Scientist: What is the target, and where does the binder sit?

Colleague: It is an Actinomycetes protein of the polyketide cyclase/dehydrase and lipid transport family. The site is largely nonpolar, spanning a helical stretch and nearby strands and loops. All structures and outcomes here are computed, and none comes from measurement.

Scientist: The target sequence is: MDRLPIPRTVAAAGEAAPDEVWRRYVELSRWPSWAPPIQTVEADGGRLRPGLTGLVHGPAGLRVPFEVLSFDAVARTWRWRVRFGPTSVVMAHEVLPRPGGGTVATLALEGAPWWSAYLPAARVALGRLVAP

The starting design, a 93-residue minibinder, is: MKKLTKDELFELIEEEEVPFDDEFEENFLEGVELLLEYAVKSGNPSAIKFVKSFVEIIFDMLLNEPKFSKEKKKFLKKFEKKVLKRIEKRKKQ

The first trial is E16D+F28K+M61A. Binder Glu16 forms a salt bridge with target Arg123, Phe28 touches target Ala117 and Tyr118, and Met61 meets target Pro37, Ala121 and Val124. What happens?

Colleague: Predicted affinity falls sharply, so the start remains the working design. The binder cannot be placed reliably. Losing large nonpolar side chains may hurt, but no single edit can be blamed.

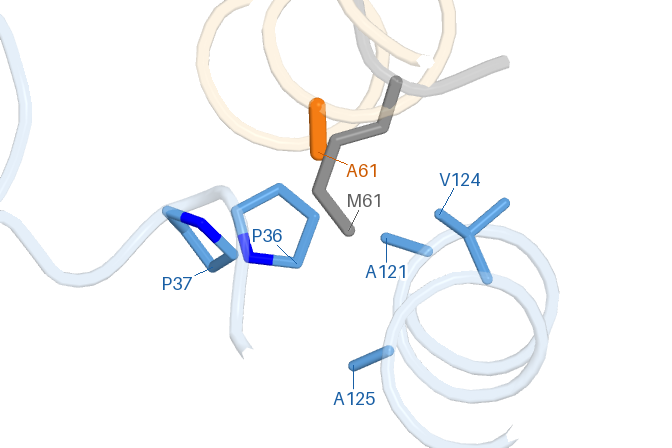
M61A is shown with the old side chain gray, the new one orange, and target Pro36, Pro37, Ala121, Val124 and Ala125 blue. Each close-up shows one of several predicted models, with close polar atoms joined by dashes; a bond that most other predictions lack is treated as absent in the text.

Scientist: And L4Y+N27M+V32W? Binder Leu4 has no regular partner, Asn27 touches target Trp114, and Val32 grazes target Tyr118.

Colleague: It ranks far lower. The new residues meet target Thr9, Pro7 and Ala117, respectively. The binder shifts, and its Phe28 loses both packing and a backbone hydrogen bond with target Tyr118, which probably outweighs those gains.

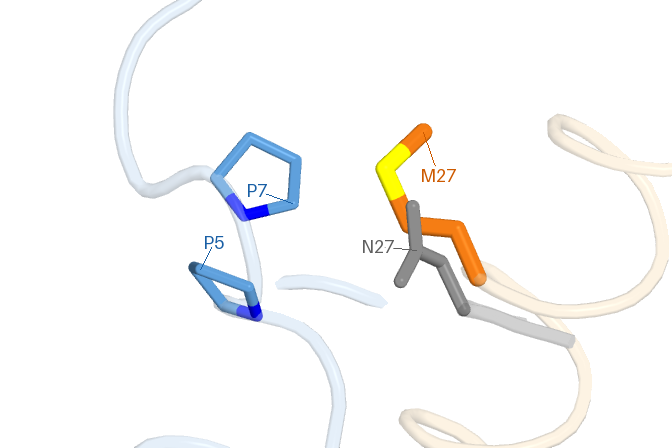
N27M appears near target Pro5 and Pro7, with the old binder overlaid on the new pose.

Scientist: What about F24L+F50K+L62K? Binder Phe24 rests on target Ala117, Phe50 on target Leu62, and the binder's own Leu62 on target Pro120 and Ala121.

Colleague: These edits are predicted to destabilize the complex greatly. Binder Leu24 and Lys50 keep the old partners, and Lys62 hydrogen-bonds to the backbone of target Ala117. However, binder Phe28 leaves target Tyr118 as the pose moves, a possible cause.

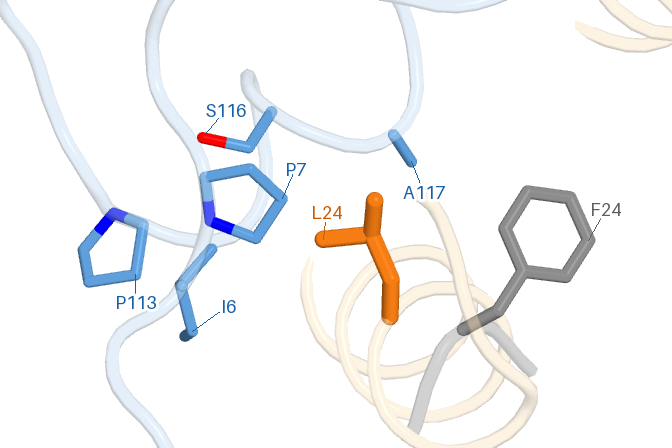
F24L is shown with target Ile6, Pro7, Pro113, Ser116 and Ala117.

Scientist: Next is I13L+L35N+K67R. Binder Ile13 touches target Ala13 and Val104, Leu35 meets target Phe84, and Lys67 lies near the similarly charged target Arg123.

Colleague: Predicted affinity is much lower. Binder Leu13 adds target Ala11 and Ala12, but Asn35 leaves target Phe84, and Arg67 has no lasting partner. The hydrogen bond to target Tyr118 also disappears. A polar amide may suit this nonpolar face poorly.

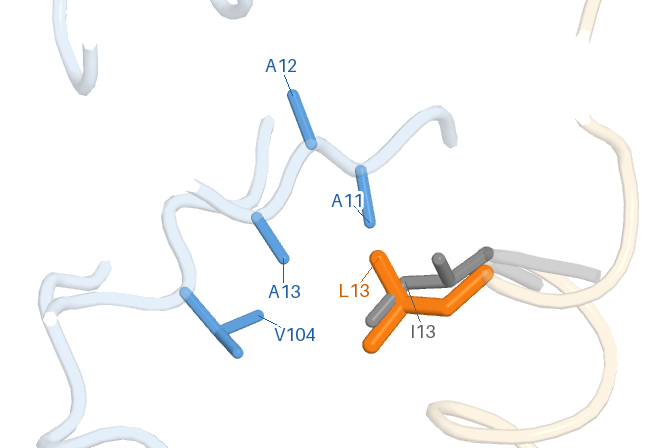
I13L sits beside target Ala11, Ala12, Ala13 and Val104.

Scientist: How does L12N+L35I+L62T fare? These binder leucines, one per helix, touch target Thr9, Phe84, and the Pro120 and Ala121 pair, respectively.

Colleague: It ranks far below the working design. Binder Asn12 disengages, Ile35 switches to target Trp114, and Thr62 retains only target Pro120. Binder Phe28 also loses target Tyr118, suggesting poorer packing along the target helix.

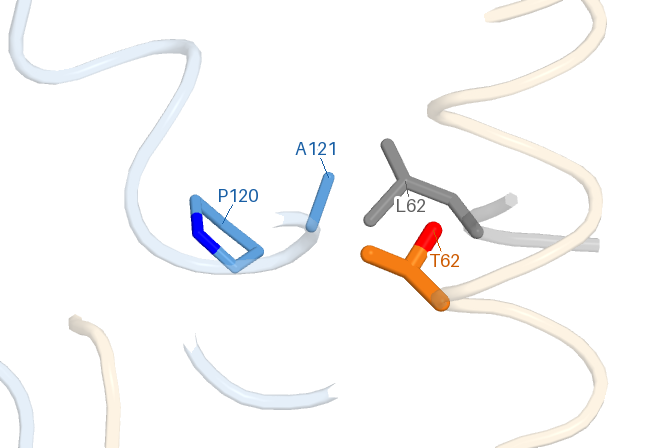
L62T appears with target Pro120 and Ala121.

Scientist: Consider E30D+L35W+K67Q. Binder Glu30 lies against target Trp114, Leu35 against target Phe84, and Lys67 near target Arg123.

Colleague: Predicted affinity falls steeply. Binder Asp30 forms a salt bridge with target Arg3, Trp35 spreads over target Phe84, Thr87, Trp114 and Trp115, and Gln67 removes the like-charge pairing. Yet the hydrogen bond to target Tyr118 goes, perhaps because the bulky indole displaces the binder's second helix.

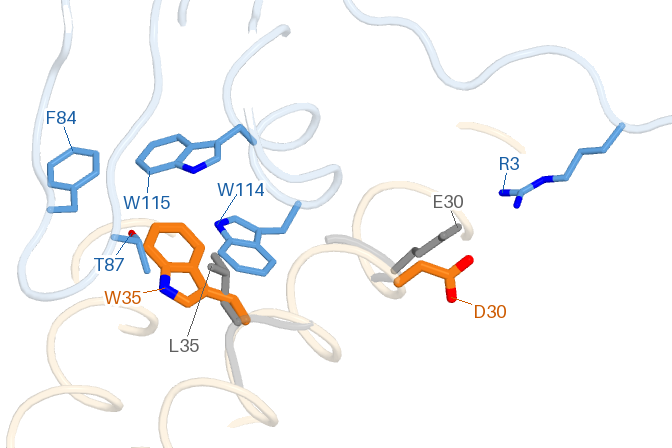
L35W+E30D is shown with target Arg3, Phe84, Thr87, Trp114 and Trp115, the old binder superimposed on the new pose.

Scientist: And L12F+F28L+V32R? Binder Leu12 touches target Thr9, Phe28 covers target Ala117 and Tyr118, and Val32 brushes that tyrosine.

Colleague: That ranks much lower. Binder Phe12 and Arg32 find no consistent partners, while Leu28 keeps only target Ala117. Leucine may lack the aromatic ring's reach, though its effect is not isolated.

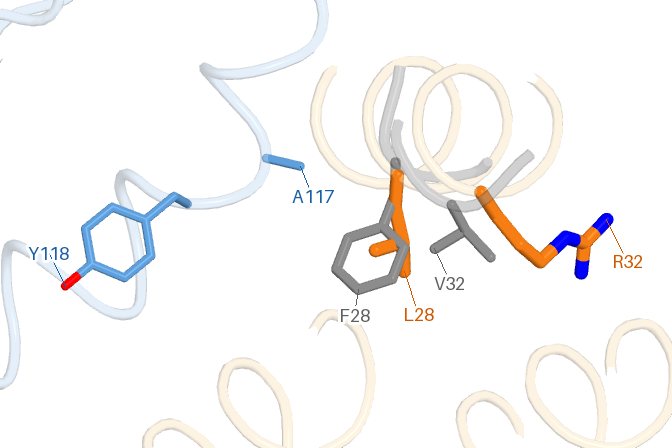
F28L+V32R appears beside target Ala117 and Tyr118.

Scientist: What of E15K+E16D+L34D? Binder Glu15 is free, Glu16 pairs with target Arg123, and Leu34 contacts target Thr87 and Trp114.

Colleague: The set is predicted to destabilize the complex strongly. Binder Lys15 skims target Arg123, and Asp16 makes a backbone hydrogen bond with it instead of a salt bridge. Binder Asp34 keeps only target Trp114. Putting a carboxylate where leucine packed is probably costly.

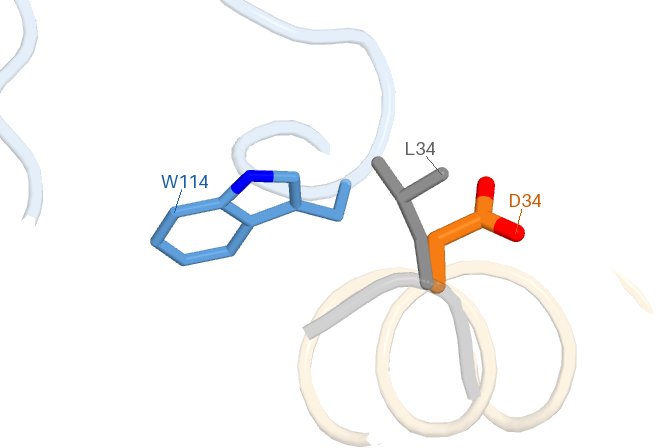
L34D is drawn with target Trp114, the old binder overlaid on the new pose.

Scientist: Then L9E+E16F+E30L? In the binder, Leu9 touches target Val104, Glu16 pairs with target Arg123, and Glu30 meets target Trp114.

Colleague: Predicted affinity is about unchanged, and the edits are not kept. Binder Glu9 retains target Val104 and gains a salt bridge to target Arg98, Phe16 meets target Val10, and Leu30 stays on target Trp114. The original salt bridge seems dispensable, or its loss is compensated.

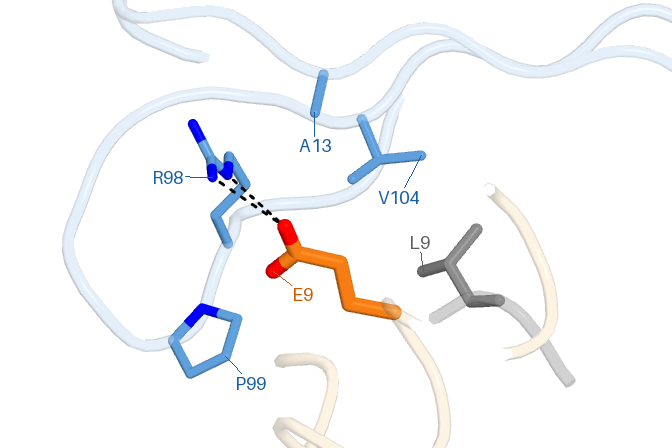
L9E appears with target Ala13, Arg98, Pro99 and Val104, the old binder superimposed on the new pose.

Scientist: How about L9F+F28Y+I57T? Binder Leu9 contacts target Val104, Phe28 target Ala117 and Tyr118, and Ile57 target Pro37 and Pro59.

Colleague: It ranks far lower, without a dependable binding geometry. Added bulk or polarity could disturb the fit, but there are no reliable contacts to explain it.

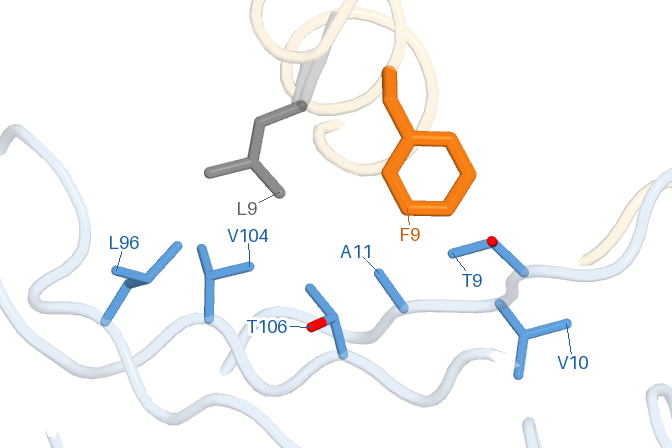
L9F is shown with target Thr9, Val10, Ala11, Leu96, Val104 and Thr106.

Scientist: And E16M+E30D+E65I? These binder glutamates meet target Arg123, Trp114 and Val124, respectively.

Colleague: Predicted affinity is far lower. The binder's placement is uncertain, leaving the cause open. Both trials containing E30D fare badly, but each includes other edits.

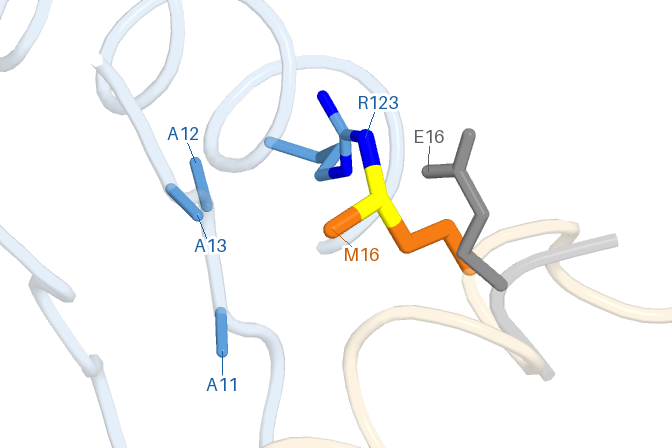
E16M appears with target Ala11, Ala12, Ala13 and Arg123.

Scientist: What about F10Y+E16N+E23Q? Binder Phe10 rests on target Pro99, Glu16 pairs with target Arg123, and Glu23 grazes target Ile6.

Colleague: It ranks higher and becomes the working design. Binder Tyr10 and Gln23 have no persistent contacts, and Asn16 only brushes target Thr9 and Val10. The binder shifts, its Val18 gaining target Leu119 while its Ile13 leaves target Ala13 and Val104. The benefit may come from this repositioning, since the edited residues' own contacts explain little.

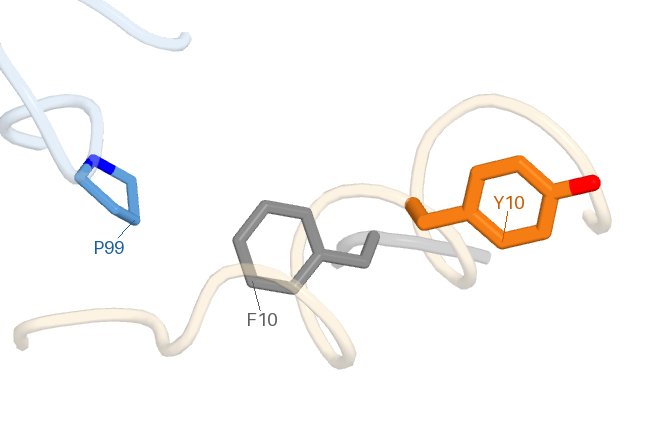
F10Y is drawn with target Pro99.

Scientist: From there, what does I13L+V18F+Q23E do? Binder Ile13 now touches target Ala11, loop residue Val18 meets target Leu119 and Pro120, and Gen23's side chain is free.

Colleague: It ranks about level, so the working design stands, with Gln23 retained. Binder Leu13 adds target Ala12, Ala13 and Val104, Phe18 adds target Val10 and Arg123, and Glu23 remains free. There seems to be room for a ring here, but broader contact brings no net gain.

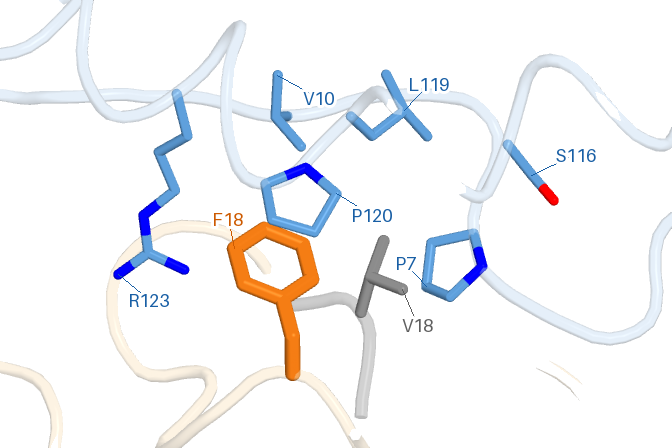
V18F is shown among target Pro7, Val10, Ser116, Leu119, Pro120 and Arg123.

Scientist: F50D+S53W+L62Y changes the binder's third helix. Its Phe50 touches target Leu62, Ser53 skims target Ala60 and Leu62, and its Leu62 meets target Pro120 and Ala121.

Colleague: Predicted affinity falls a long way. Binder Tyr62 keeps both partners and hydrogen-bonds to the backbone of target Ala117. Binder Trp53 rests on target Ala60, which Asp50 hardly reaches. Lost packing against target Leu62 may contribute, as may binder Lys67 approaching target Arg123.

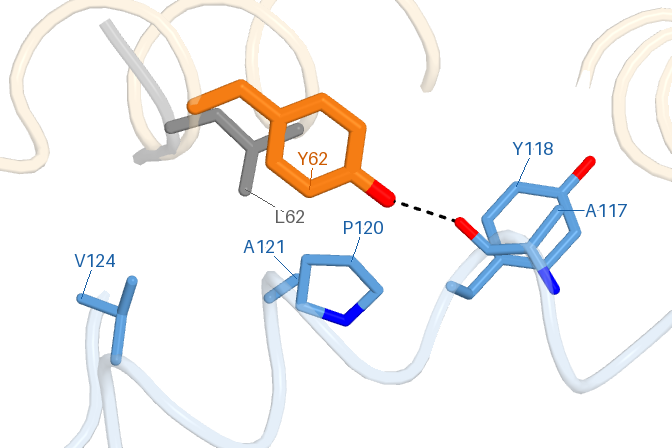
L62Y appears with target Ala117, Tyr118, Pro120, Ala121 and Val124.

Scientist: And M1N+D21V+L34S? Binder Met1 contacts target Arg76, Leu96 and Pro97, Asp21 is free, and Leu34 meets target Thr87 and Trp114.

Colleague: This is predicted to destabilize the complex severely. Binder Asn1 and Val21 lack regular partners, Ser34 keeps only target Trp114, and Val18 slips off target Leu119 and Pro120. Removing nonpolar side chains from separate patches plausibly loosens the fit.

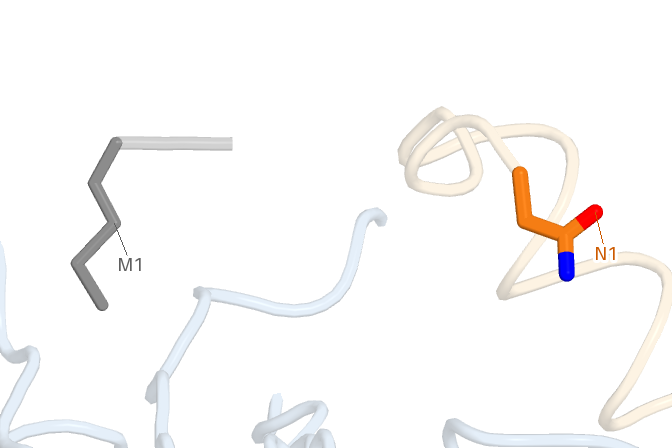
M1N is shown with the old binder overlaid on the new pose and no target residue near enough to draw.

Scientist: Next is E17N+F54V+I58L. Binder Glu17 forms a salt bridge with target Arg123, Phe54 touches target Phe84 and Tyr118, and Ile58 meets target Tyr118 and Ala121.

Colleague: Predicted affinity holds roughly steady, and nothing is carried forward. The salt bridge goes, binder Val54 keeps target Phe84, and Leu58 keeps target Tyr118. Binder Phe28 loses that tyrosine, so this loss is not always decisive. New contacts elsewhere, with target Thr9, Thr106 and Arg123, may compensate.

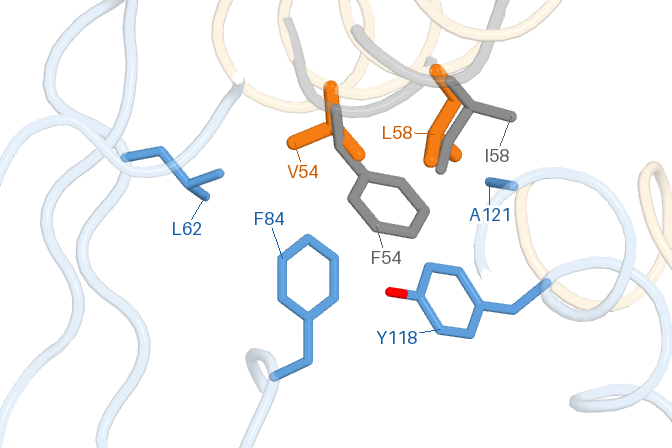
F54V+I58L appears with target Leu62, Phe84, Tyr118 and Ala121.

Scientist: What about L4F+L34R+Y38Q? Binder Leu4 now touches target Pro99 and Val104, Leu34 target Thr87 and Trp114, and Tyr38 target Gly85 and Pro86.

Colleague: It ranks much lower. The binder adopts a different pose, with Phe4 on target Thr9 and both Arg34 and Gln38 on target Trp114. The polar replacements probably weaken the hold around target Pro86 and Thr87.

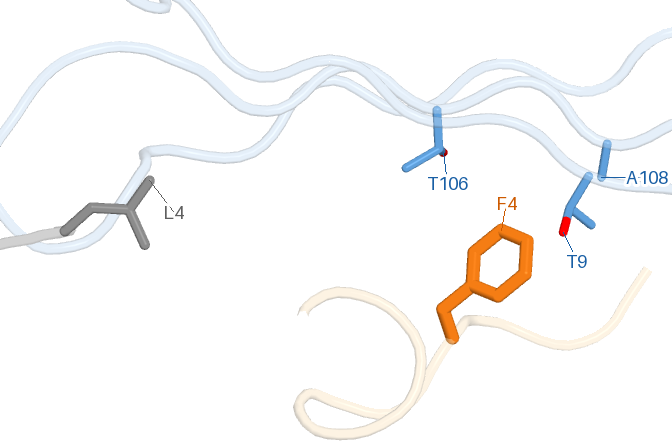
L4F is drawn with target Thr9, Thr106 and Ala108, the old binder superimposed on the new pose.

Scientist: And K2V+L12F+E65Y? Binder Lys2, Leu12 and Glu65 touch target Leu96, Ala11 and Val124, respectively.

Colleague: Predicted affinity is much lower, and no trustworthy pose emerges to explain why. The larger rings might crowd the interface, but that is conjecture.

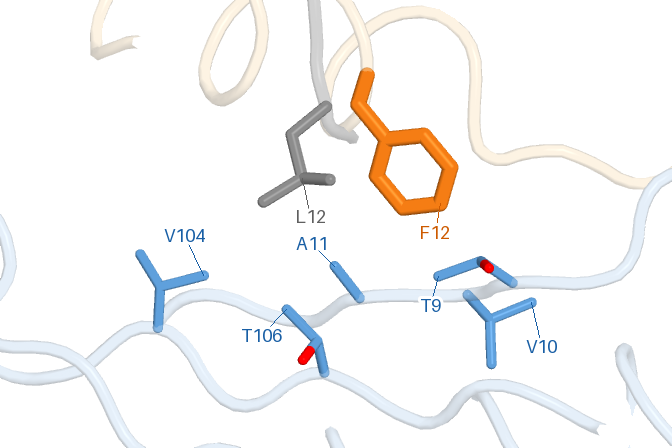
L12F appears with target Thr9, Val10, Ala11, Val104 and Thr106.

Scientist: How does F50K+F54L+F68Y fare? Binder Phe50 touches target Leu62, Phe54 meets target Phe84 and Tyr118, and Phe68 has no regular partner.

Colleague: Predicted affinity rises, making this the working design. Binder Lys50 lies along target Ala60, Gly61 and Leu62, Leu54 meets target Leu62, and Tyr68 grazes target Pro120. Unlike aspartate, lysine may cover this loop with its long chain while keeping its charge in water. F50K also appears in an earlier, much lower-ranked trial, so the accompanying edits seem to matter.

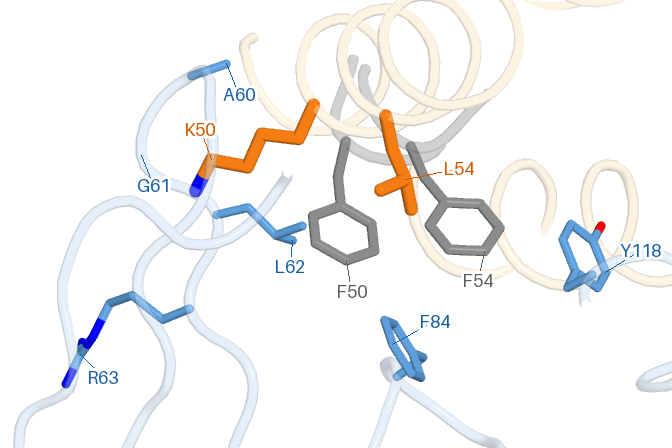
F50K+F54L is shown with target Ala60, Gly61, Leu62, Arg63, Phe84 and Tyr118.

Scientist: Which design is best overall?

Colleague: The one carrying F10Y+E16N+E23Q and F50K+F54L+F68Y. It ranks higher than the start, and its interface is predicted with confidence.

Its sequence is: MKKLTKDELYELIEENEVPFDDQFEENFLEGVELLLEYAVKSGNPSAIKKVKSLVEIIFDMLLNEPKYSKEKKKFLKKFEKKVLKRIEKRKKQ

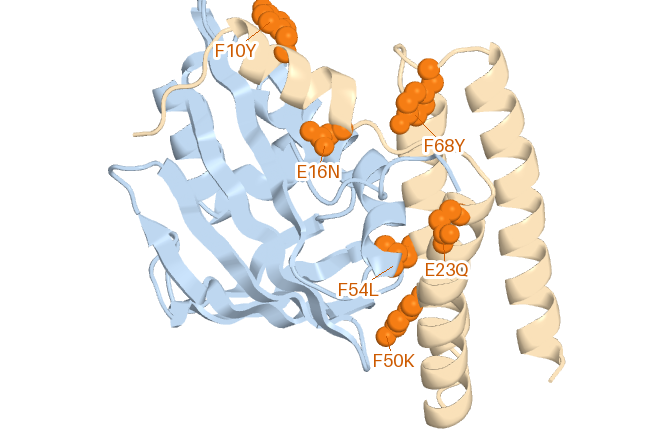
The whole final complex shows the target in pale blue, the binder in pale orange, and side chains differing from the start as orange spheres.

Scientist: So what does this target want from a binder?

Colleague: The predictions favor nonpolar coverage of the target helix. Binder Val18 and Phe20 cover the area around target Pro120, while Phe24, Phe28 and Ile58 cover target Ala117 and Tyr118, with a backbone hydrogen bond from Phe28. Binder Met61 and Leu62 extend this patch over target Ala121.

Alongside it, they favor leucines at binder positions 34 and 35, with Tyr38, against the target stretch from Phe84 to Thr87. Every trial replacing either leucine ranks far lower, though always with other edits. Binder Lys50 and Leu54 together suit the loop around target Leu62, and binder Leu9, Leu12 and Ile13 provide aliphatic contact with the target's strands. Binder position 16 can be a neutral amide without a salt bridge.

The predictions argue against making the central nonpolar positions polar or charged, and against gaining a new hydrogen bond or bulky contact at the cost of the packing around target Trp114 and Tyr118.